Biochemist: The target is a carrier domain-containing protein from Mycobacteriales, possibly just one domain of it, and the binder is a nanobody.

The target sequence is: MGSTNDAVTNIVIDELELEETIDSVDVDADLIDEYEADSLGLIQVLARLNKEIGVKIPRDQAGGLTTIRKIWDRVNTDLVASAS

The starting nanobody is: QVQLVESGGGLVQSGDSLRLSCTASGRTSNIFSMGWYRQAPGKRRELVADILLNGDTDYADSVKGRFTISRDNTKDTVYLQMNSLKPEDTAVYYCNAAGFRGGEDYWGKGTQVTVSS

Here is the predicted structure of the unmutated complex.
């Protein structure tokens, strides 16, 4: 949970080039509205989740994953499902 | 708002090829995916192929090796090249575009593809 969430957060910070740290970033802020994420950056986040964490979010389910917390929740849900 | 304009459907025989195209217009800056779904009578709509902004593609297993999705980098246009068509490919084919904001899931009107044996 915590270390996975840290890995997700670092991917977001890196790909969107946020001027934040894990401790400073607002996980409830809308990445598009408040951090000005573009669609390419968000797609690269999803690609790295697959490559580095092993979670492939289906493209028709990626809509609305616009905060770090939502991405955390989805990743953790998918990891639990795959571990059973 | 995003509008999707499709072309290319029709009636063909088994083994023939068709090429579908779809052009998106309007507020396309938030669109991360364009692609094609299909729905045959009595079945659920299923993904056929899509392409993401980063160029990654995905295909239904039933069309791998026969269908190719591509994108015109300058026109918000995607193409589906459908080779070696089979009667099982008969369906209404829908262009889809998806964005990251909620409710940004856009659909074309659909185009019929019919493959006779």
């Amino acid at each position: 949970m915590g270390s996975t969430n840290d890995a997700v957060t670092n991917i977001v910070i890196d790909e969107l080039e946020l001027e934040e740290t894990i401790d400073s970033v607002d996980v409830d802020a809308d990445l598009i509205d408040e951090y000005e994420a573009d669609s390419l950056g968000l797609i690269q986040v999803l690609a790295r989740l697959n490559k580095e964490i092993g979670v492939k979010i289906p493209r028709d389910q990626a809509g609305g994953l616009t905060t770090i917390r939502k991405i955390w929740d989805r990743v953790n849900t998918d990891l639990v499902a795959s571990a059973s | 708002q995003v509008q999707l304009v499709e072309s290319g459907g029709g009636l063909v025989q088994s083994g023939d090829s068709l090429r579908l195209s779809c052009t998106a217009s309007g507020r396309t800056s938030n669109i991360f995916s364009m692609g094609w779904y299909r729905q045959a009578p009595g079945k659920r709509r299923e993904l056929v192929a899509d392409i993401l902004l980063n160029g990654d593609t995905d295909y239904a297993d039933s069309v791998k090796g026969r269908f190719t999705i591509s994108r015109d980098n300058t026109k918000d246009t995607v193409y589906l090249q459908m080779n070696s068509l089979k009667p099982e490919d008969t369906a209404v084919y829908y262009c889809n575009a998806a964005g990251f904001r909620g409710g940004e899931d856009y659909w074309g009107k659909g185009t019929q593809v019919t493959v006779s044996s």

Numbering runs sequentially along each chain, with no antibody scheme. What does the site look like?

Structural biologist: It spans helices and loops, mixing hydrophobic and charged side chains. The binder's Phe100, in CDR3, lies against target Ser39, Leu42, Ile43, Leu46 and Ala62. Binder Arg101 pairs with target Asp33, while binder Asp50 and Asp58, in CDR2, pair with target Arg59. All structures here are predicted, and each outcome reflects a computed rating of the interface, not a measurement.

Biochemist: How does a candidate with Asn54His + Phe100Asn fare?

Structural biologist: It scores below the start, which remains our working design. Binder Asn54 rests on target Ile43, and Phe100 adds a backbone hydrogen bond with target Gly64 to its packing. The candidate has no reliable pose. A small amide probably cannot cover that hydrophobic patch, though the changes are not separated.

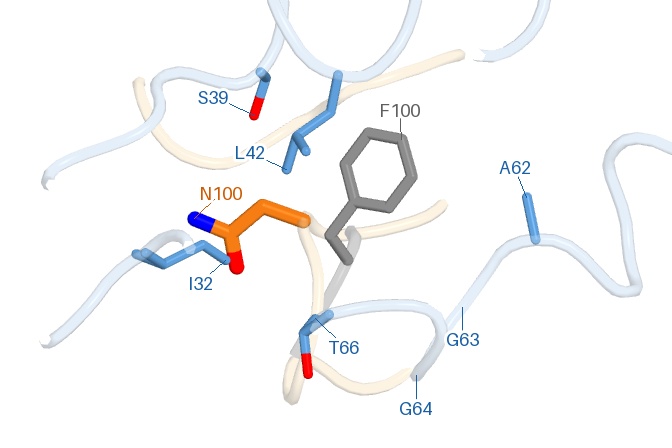
Phe100Asn laid onto the earlier pose, with the old side chain gray, the new one orange, and target residues including Leu42, Ala62 and Gly64 blue. Throughout, dashed lines are the polar contacts of just the one model drawn; the description keeps to bonds found in a majority of the models.

Biochemist: What about Ser33Tyr + Thr57Gln?

Structural biologist: The calculation favors it, and it becomes the working design. Neither original residue has a steady contact. Now Tyr33, in CDR1, lies against target Arg59, Gln57 in CDR2 grazes it, and binder Asp56 gains a salt bridge to it. Aromatic rings suit arginine's flat, charged end, so tyrosine plausibly contributes.

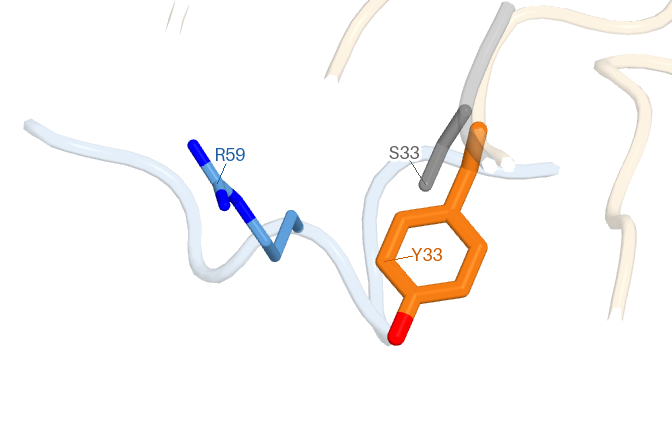
Ser33Tyr beside target Arg59.

Biochemist: And Asp58Glu + Ala98Gln?

Structural biologist: That is far superior by the score, and both changes carry forward. Binder Asp58 by now only brushes target Arg59, whereas Glu58 packs against it and forms salt bridges with it and target Lys56, presumably through longer reach. In CDR3, Ala98 has no steady partner, but Gln98 meets target Asp60 and hydrogen-bonds to its backbone. Binder Tyr33 and framework Tyr37 also engage Asp60, and Leu52 reaches target Ile43, although some contacts with target Ser39 go.

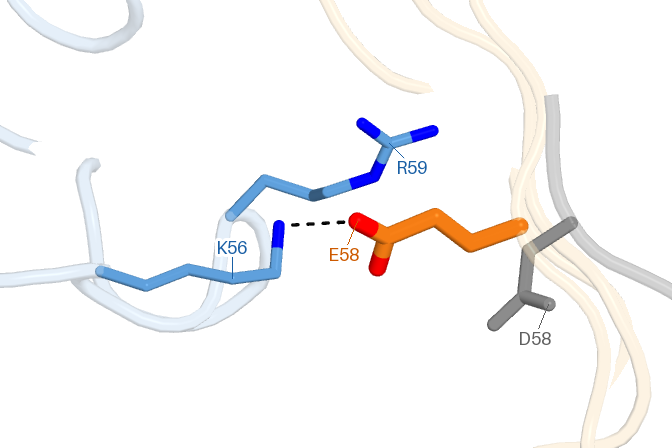
Asp58Glu with target Lys56 and Arg59.

Biochemist: What does Leu53Phe + Asp56Ser do?

Structural biologist: It is predicted to bind far worse. In the working design's CDR2, Leu53 touches target Leu40, and Asp56 holds target Arg59 by a salt bridge and a backbone hydrogen bond. No dependable pose emerges, so lost charge and added bulk are only possible causes.

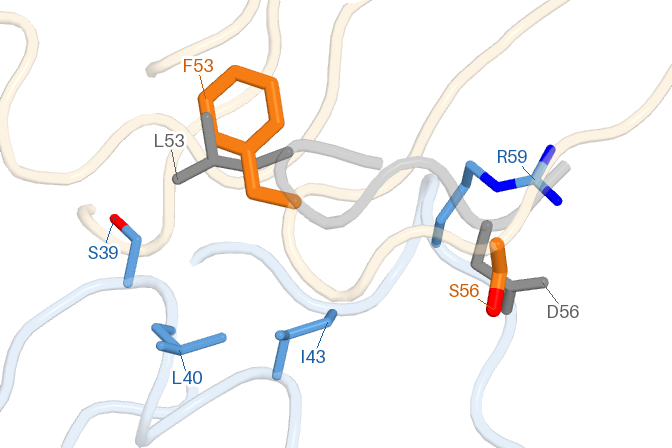
Leu53Phe + Asp56Ser near target Leu40, Ile43 and Arg59.

Biochemist: How about Asp50Ala + Leu52Tyr?

Structural biologist: It underperforms badly in silico. Binder Asp50 pairs with target Arg59, while Leu52, also in CDR2, lies against target Ile43 and Arg59. The candidate cannot be placed confidently. Alanine gives up the charge, and tyrosine may fit poorly where leucine sits.

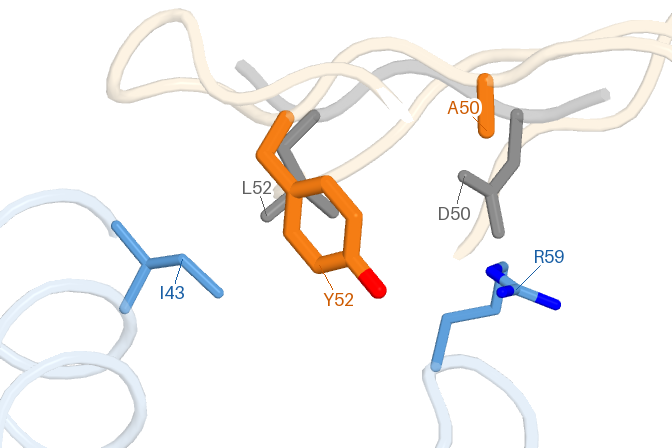
Asp50Ala + Leu52Tyr with target Ile43 and Arg59.

Biochemist: What happens with Tyr33Phe + Leu53Tyr + Phe100Val?

Structural biologist: It scores far below the working design. Binder Phe33 keeps target Arg59 but loses Asp60, and Tyr53 adds target Ser39 to Leu40. Val100 retains the backbone bond and reaches target Ile32, yet gives up Ile43, Leu46 and Ala62. Binder Tyr37 loses its hydrogen bond and Asp56 its salt bridge. New CDR1 contacts apparently cannot compensate.

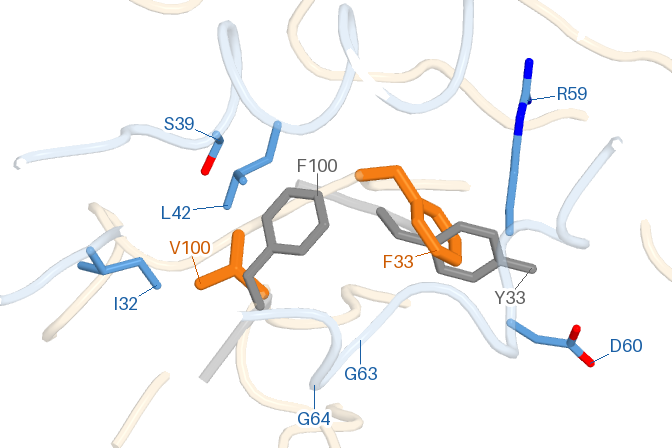
Tyr33Phe + Phe100Val among target residues including Leu42, Arg59, Asp60 and Gly64.

Biochemist: And Tyr33Asp + Arg101Ile?

Structural biologist: The calculation strongly disfavors it. The binder gives up the ring lying on target Arg59 and Asp60, along with the arginine that touches target Ile32 and pairs with target Asp33. With no trustworthy pose, nothing shows that the new acid finds Arg59, and isoleucine cannot form a salt bridge.

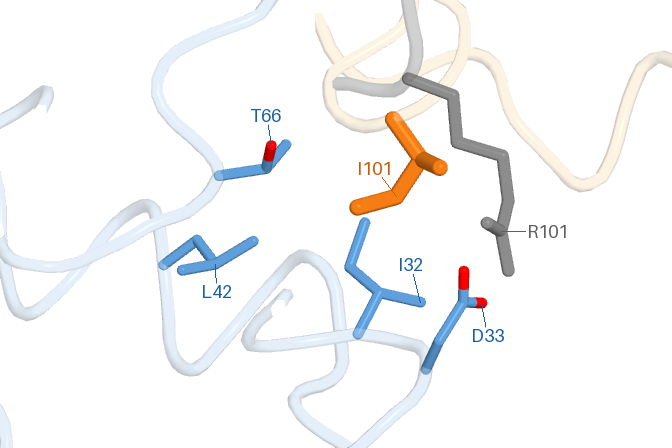
Arg101Ile laid onto the earlier pose, near target Ile32 and Asp33.

Biochemist: Where does Tyr33His + Gln57Trp land?

Structural biologist: Far below the working design in score. Histidine offers target Arg59 and Asp60 a smaller ring, while tryptophan puts bulk where glutamine only skims Arg59. Either might hurt, but the pose is too uncertain to say.

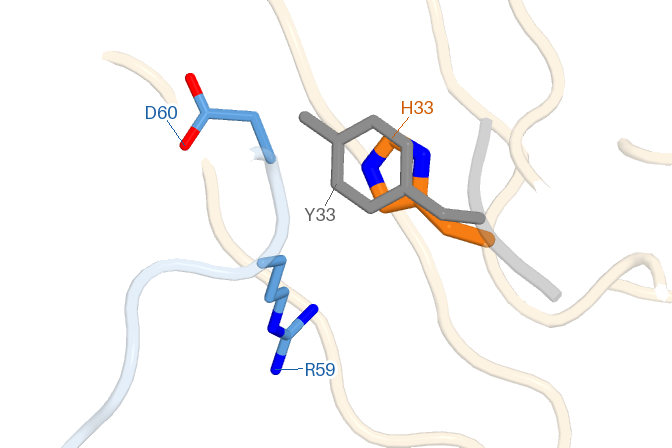
Tyr33His beside target Arg59 and Asp60.

Biochemist: What about Leu52Asn + Asp56Ile?

Structural biologist: Predicted binding is much worse. A polar group replaces the leucine against target Ile43 and Arg59, and a hydrophobic one replaces an acid paired with Arg59. Both look chemically mismatched, though no reliable structure confirms it.

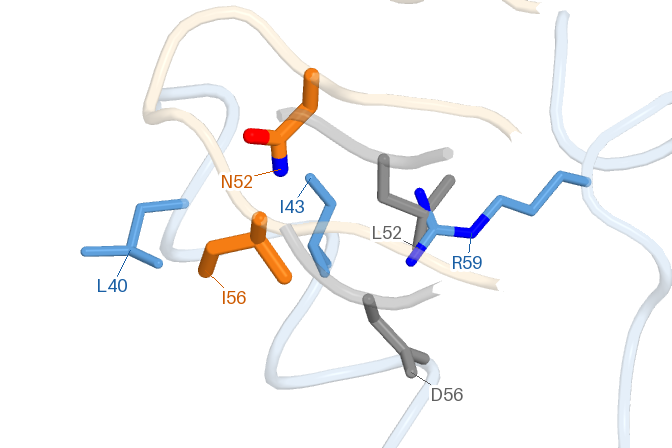
Leu52Asn + Asp56Ile with target Leu40, Ile43 and Arg59.

Biochemist: How does Tyr33Gln + Arg101Lys compare?

Structural biologist: It is far inferior by the score. Binder Lys101 preserves arginine's packing with target Ile32 and its salt bridge with target Asp33. Binder Gln33, however, has no steady contact, and Tyr37 loses its bond to target Asp60. Despite gains around target Ser39 and Ile43, the missing ring seems costly, though lysine may share the blame.

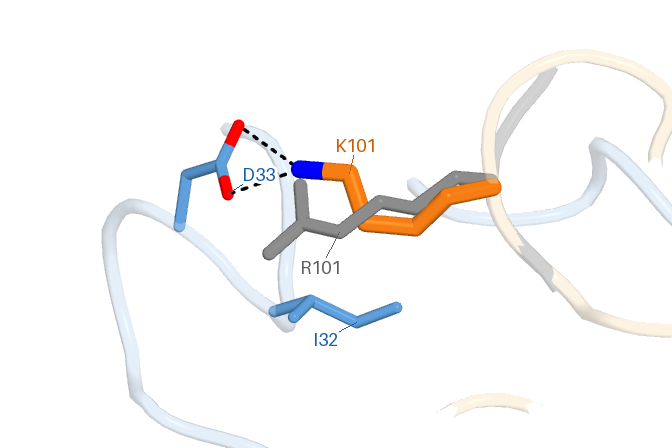
Arg101Lys beside target Ile32 and Asp33.

Biochemist: And Phe32Tyr + Leu53Met?

Structural biologist: It underperforms the working design in silico. In CDR1, Tyr32 keeps phenylalanine's contacts with target Ile43 and Ala62 and adds hydrogen bonds to the target backbone at Arg59, Ala62 and Gly63. Binder Met53 extends from target Leu40 to Ser39 and Ile43. Binder Tyr37 again loses its bond, but otherwise the contacts do not explain the drop.

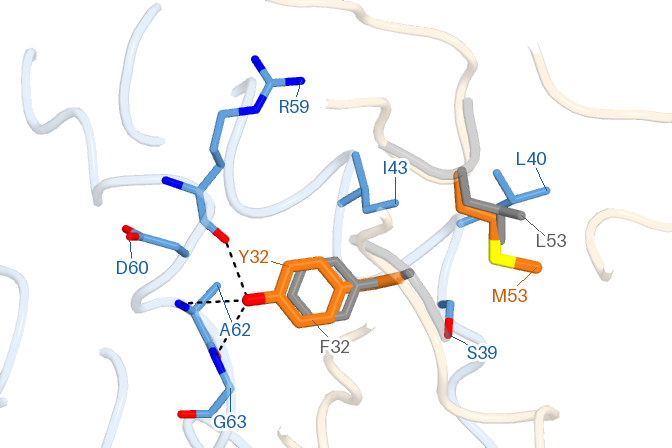
Phe32Tyr + Leu53Met among target residues including Leu40, Ile43, Arg59 and Ala62.

Biochemist: What comes of Asp50Tyr + Arg101Trp?

Structural biologist: It is heavily disfavored by the calculation. Large, uncharged rings replace the binder's salt-bridge partners for target Arg59 and Asp33. No convincing pose results, plausibly because charge pairing suffers in both places.

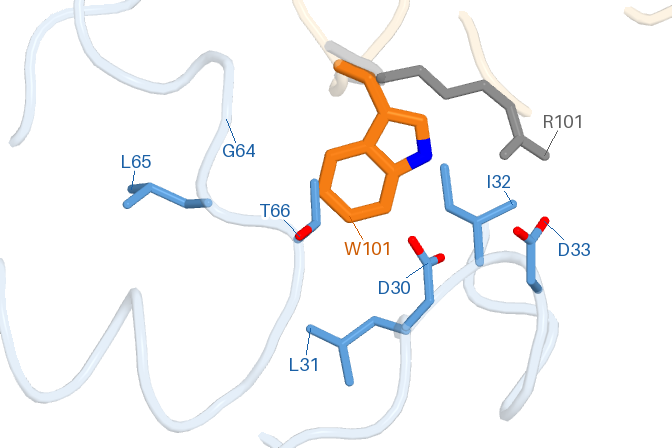
Arg101Trp near target Ile32, Asp33 and Thr66.

Biochemist: How about Leu53Ser + Asn54Tyr?

Structural biologist: That scores far below the working design. Serine may be too small and polar to replace leucine against target Leu40, and tyrosine may crowd target Leu40 and Ile43, which asparagine only grazes. The candidate's placement is uncertain.

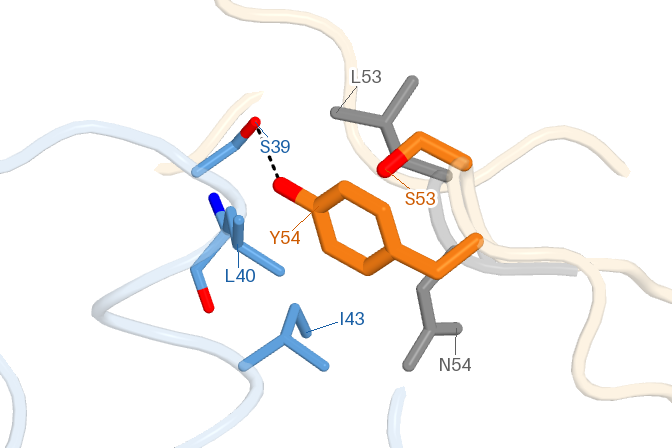
Leu53Ser + Asn54Tyr with target Ser39, Leu40 and Ile43.

Biochemist: What about Tyr33Leu + Leu52Tyr?

Structural biologist: It is expected to bind much worse. Binder Leu33 keeps target Arg59 but not Asp60, and Tyr52 keeps target Ile43 but not Arg59. Binder Asp56 and Tyr37 also lose their bonds to that target loop. Fresh contacts at target Ser39 and Ile43 appear to be a poor exchange.

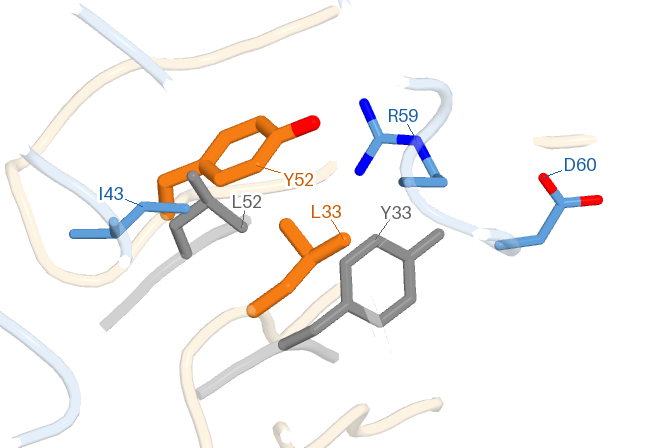
Tyr33Leu + Leu52Tyr beside target Ile43, Arg59 and Asp60.

Biochemist: And Asn30Gly + Asn54Asp + Gly99Thr?

Structural biologist: It outperforms the working design in silico and takes its place. Gly30 in CDR1 skims target Ser39, as asparagine does. Binder Asp54 adds target Gln44 to light contacts with Leu40 and Ile43, and Thr99 in CDR3 brushes target Gly64 as well as Gly63. Binder Phe32 gains packing against Gly63. The loops may settle better, but such faint contacts single out no change.

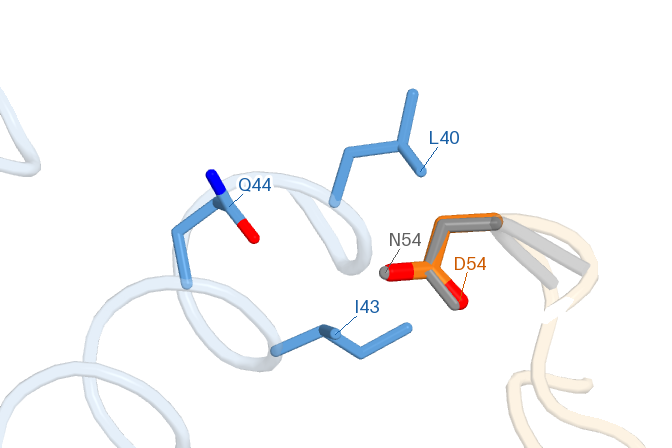
Asn54Asp near target Leu40, Ile43 and Gln44.

Biochemist: What does Phe32Tyr + Asp50Ile give?

Structural biologist: A candidate far inferior by the score to the new working design. Isoleucine cannot keep aspartate's salt bridge to target Arg59, and tyrosine adds a hydroxyl to the ring against target Ile43, Ala62 and Gly63. There is no secure pose to suggest which matters more.

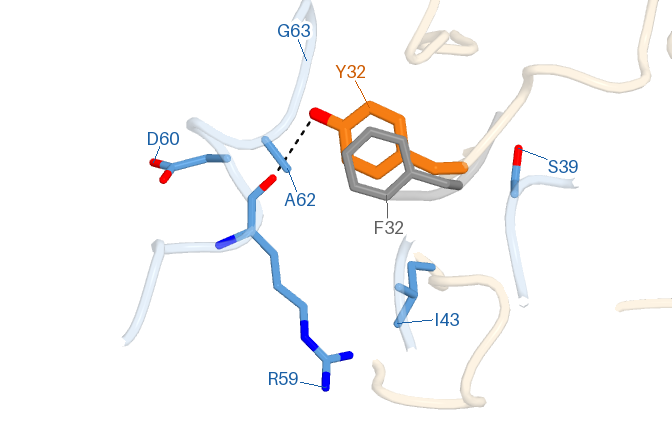
Phe32Tyr among target residues including Ile43, Ala62 and Gly63.

Biochemist: How does Asp50Tyr + Gln57Asp do?

Structural biologist: It underperforms by a wide margin in silico. The binder loses an acid paired with target Arg59 and gains one at a position that hardly reaches it. The pose is unresolved, but the result suggests that placement of charge matters, or that tyrosine does not fit.

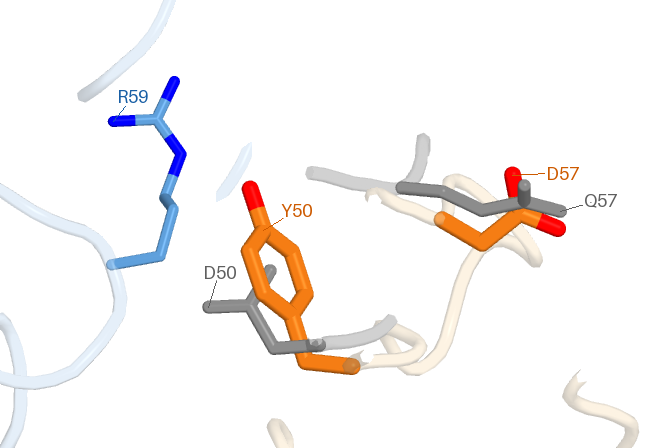
Asp50Tyr + Gln57Asp around target Arg59.

Biochemist: What about Phe32Tyr + Glu58Asp + Gln98Phe?

Structural biologist: The calculation disfavors it strongly. Binder Tyr32 again adds bonds to the target backbone, and Phe98 touches target Asp60 as glutamine does. But the shorter Asp58 loses the salt bridges to target Lys56 and Arg59, and binder Tyr37 releases Asp60. Those losses probably outweigh the gains.

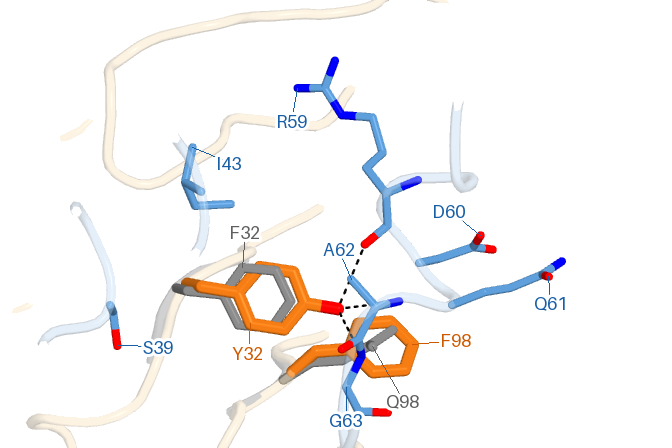
Phe32Tyr + Gln98Phe with target residues including Ile43, Arg59, Asp60 and Ala62.

Biochemist: And Leu52His + Arg101Asn?

Structural biologist: It scores far below the working design. Histidine is more polar than the leucine against target Ile43 and Arg59, and asparagine lacks arginine's reach and charge for target Ile32 and Asp33. Either could be responsible, and the complex is not modelled with confidence.

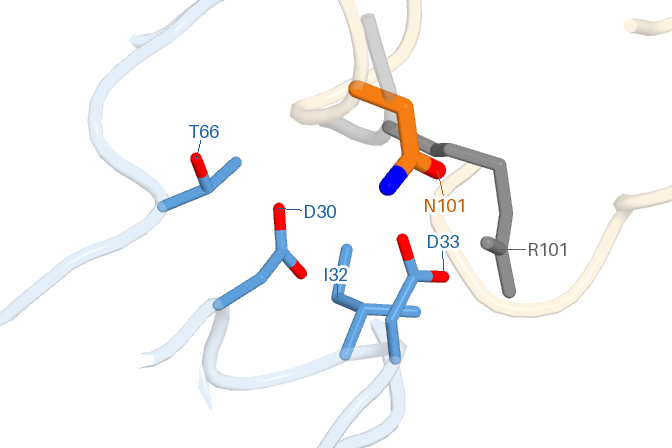
Arg101Asn near target Ile32, Asp33 and Thr66.

Biochemist: Which design is best overall?

Structural biologist: The one carrying Asn30Gly + Ser33Tyr + Asn54Asp + Thr57Gln + Asp58Glu + Ala98Gln + Gly99Thr. It scores far above the start, and its interface is predicted with confidence.

Its sequence is: QVQLVESGGGLVQSGDSLRLSCTASGRTSGIFYMGWYRQAPGKRRELVADILLDGDQEYADSVKGRFTISRDNTKDTVYLQMNSLKPEDTAVYYCNAQTFRGGEDYWGKGTQVTVSS

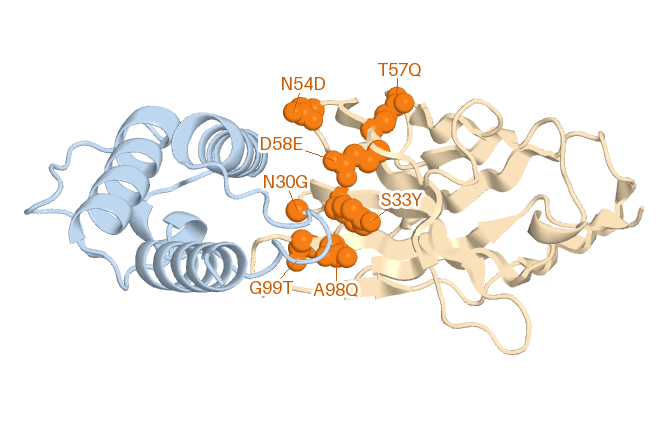
The whole final complex, with the target pale blue, the binder pale orange, and side chains that differ from the start as orange spheres.

Biochemist: So what does this target want from a binder?

Structural biologist: The predictions favor surrounding target Arg59 with acids and packing surfaces: binder Asp50, Asp56 and Glu58, the last long enough to reach target Lys56 too, together with Tyr33 and Leu52. Target Asp60 is met by binder Tyr33, Gln98 and Tyr37, whose hydrogen bond repeatedly disappears in lower-scoring candidates. The hydrophobic surface around target Leu40, Leu42, Ile43 and Ala62 suits phenylalanines at binder positions 32 and 100 and leucines at 52 and 53. Target Asp33 calls for a long, positive side chain at binder position 101.

The predictions disfavor candidates that remove those charges, shorten binder Glu58, shrink Phe100, or replace Tyr33 or either leucine. Those with tyrosine at binder position 32 also fall short, even when it adds hydrogen bonds. Because the changes always come in combination, each preference is an inference about that position.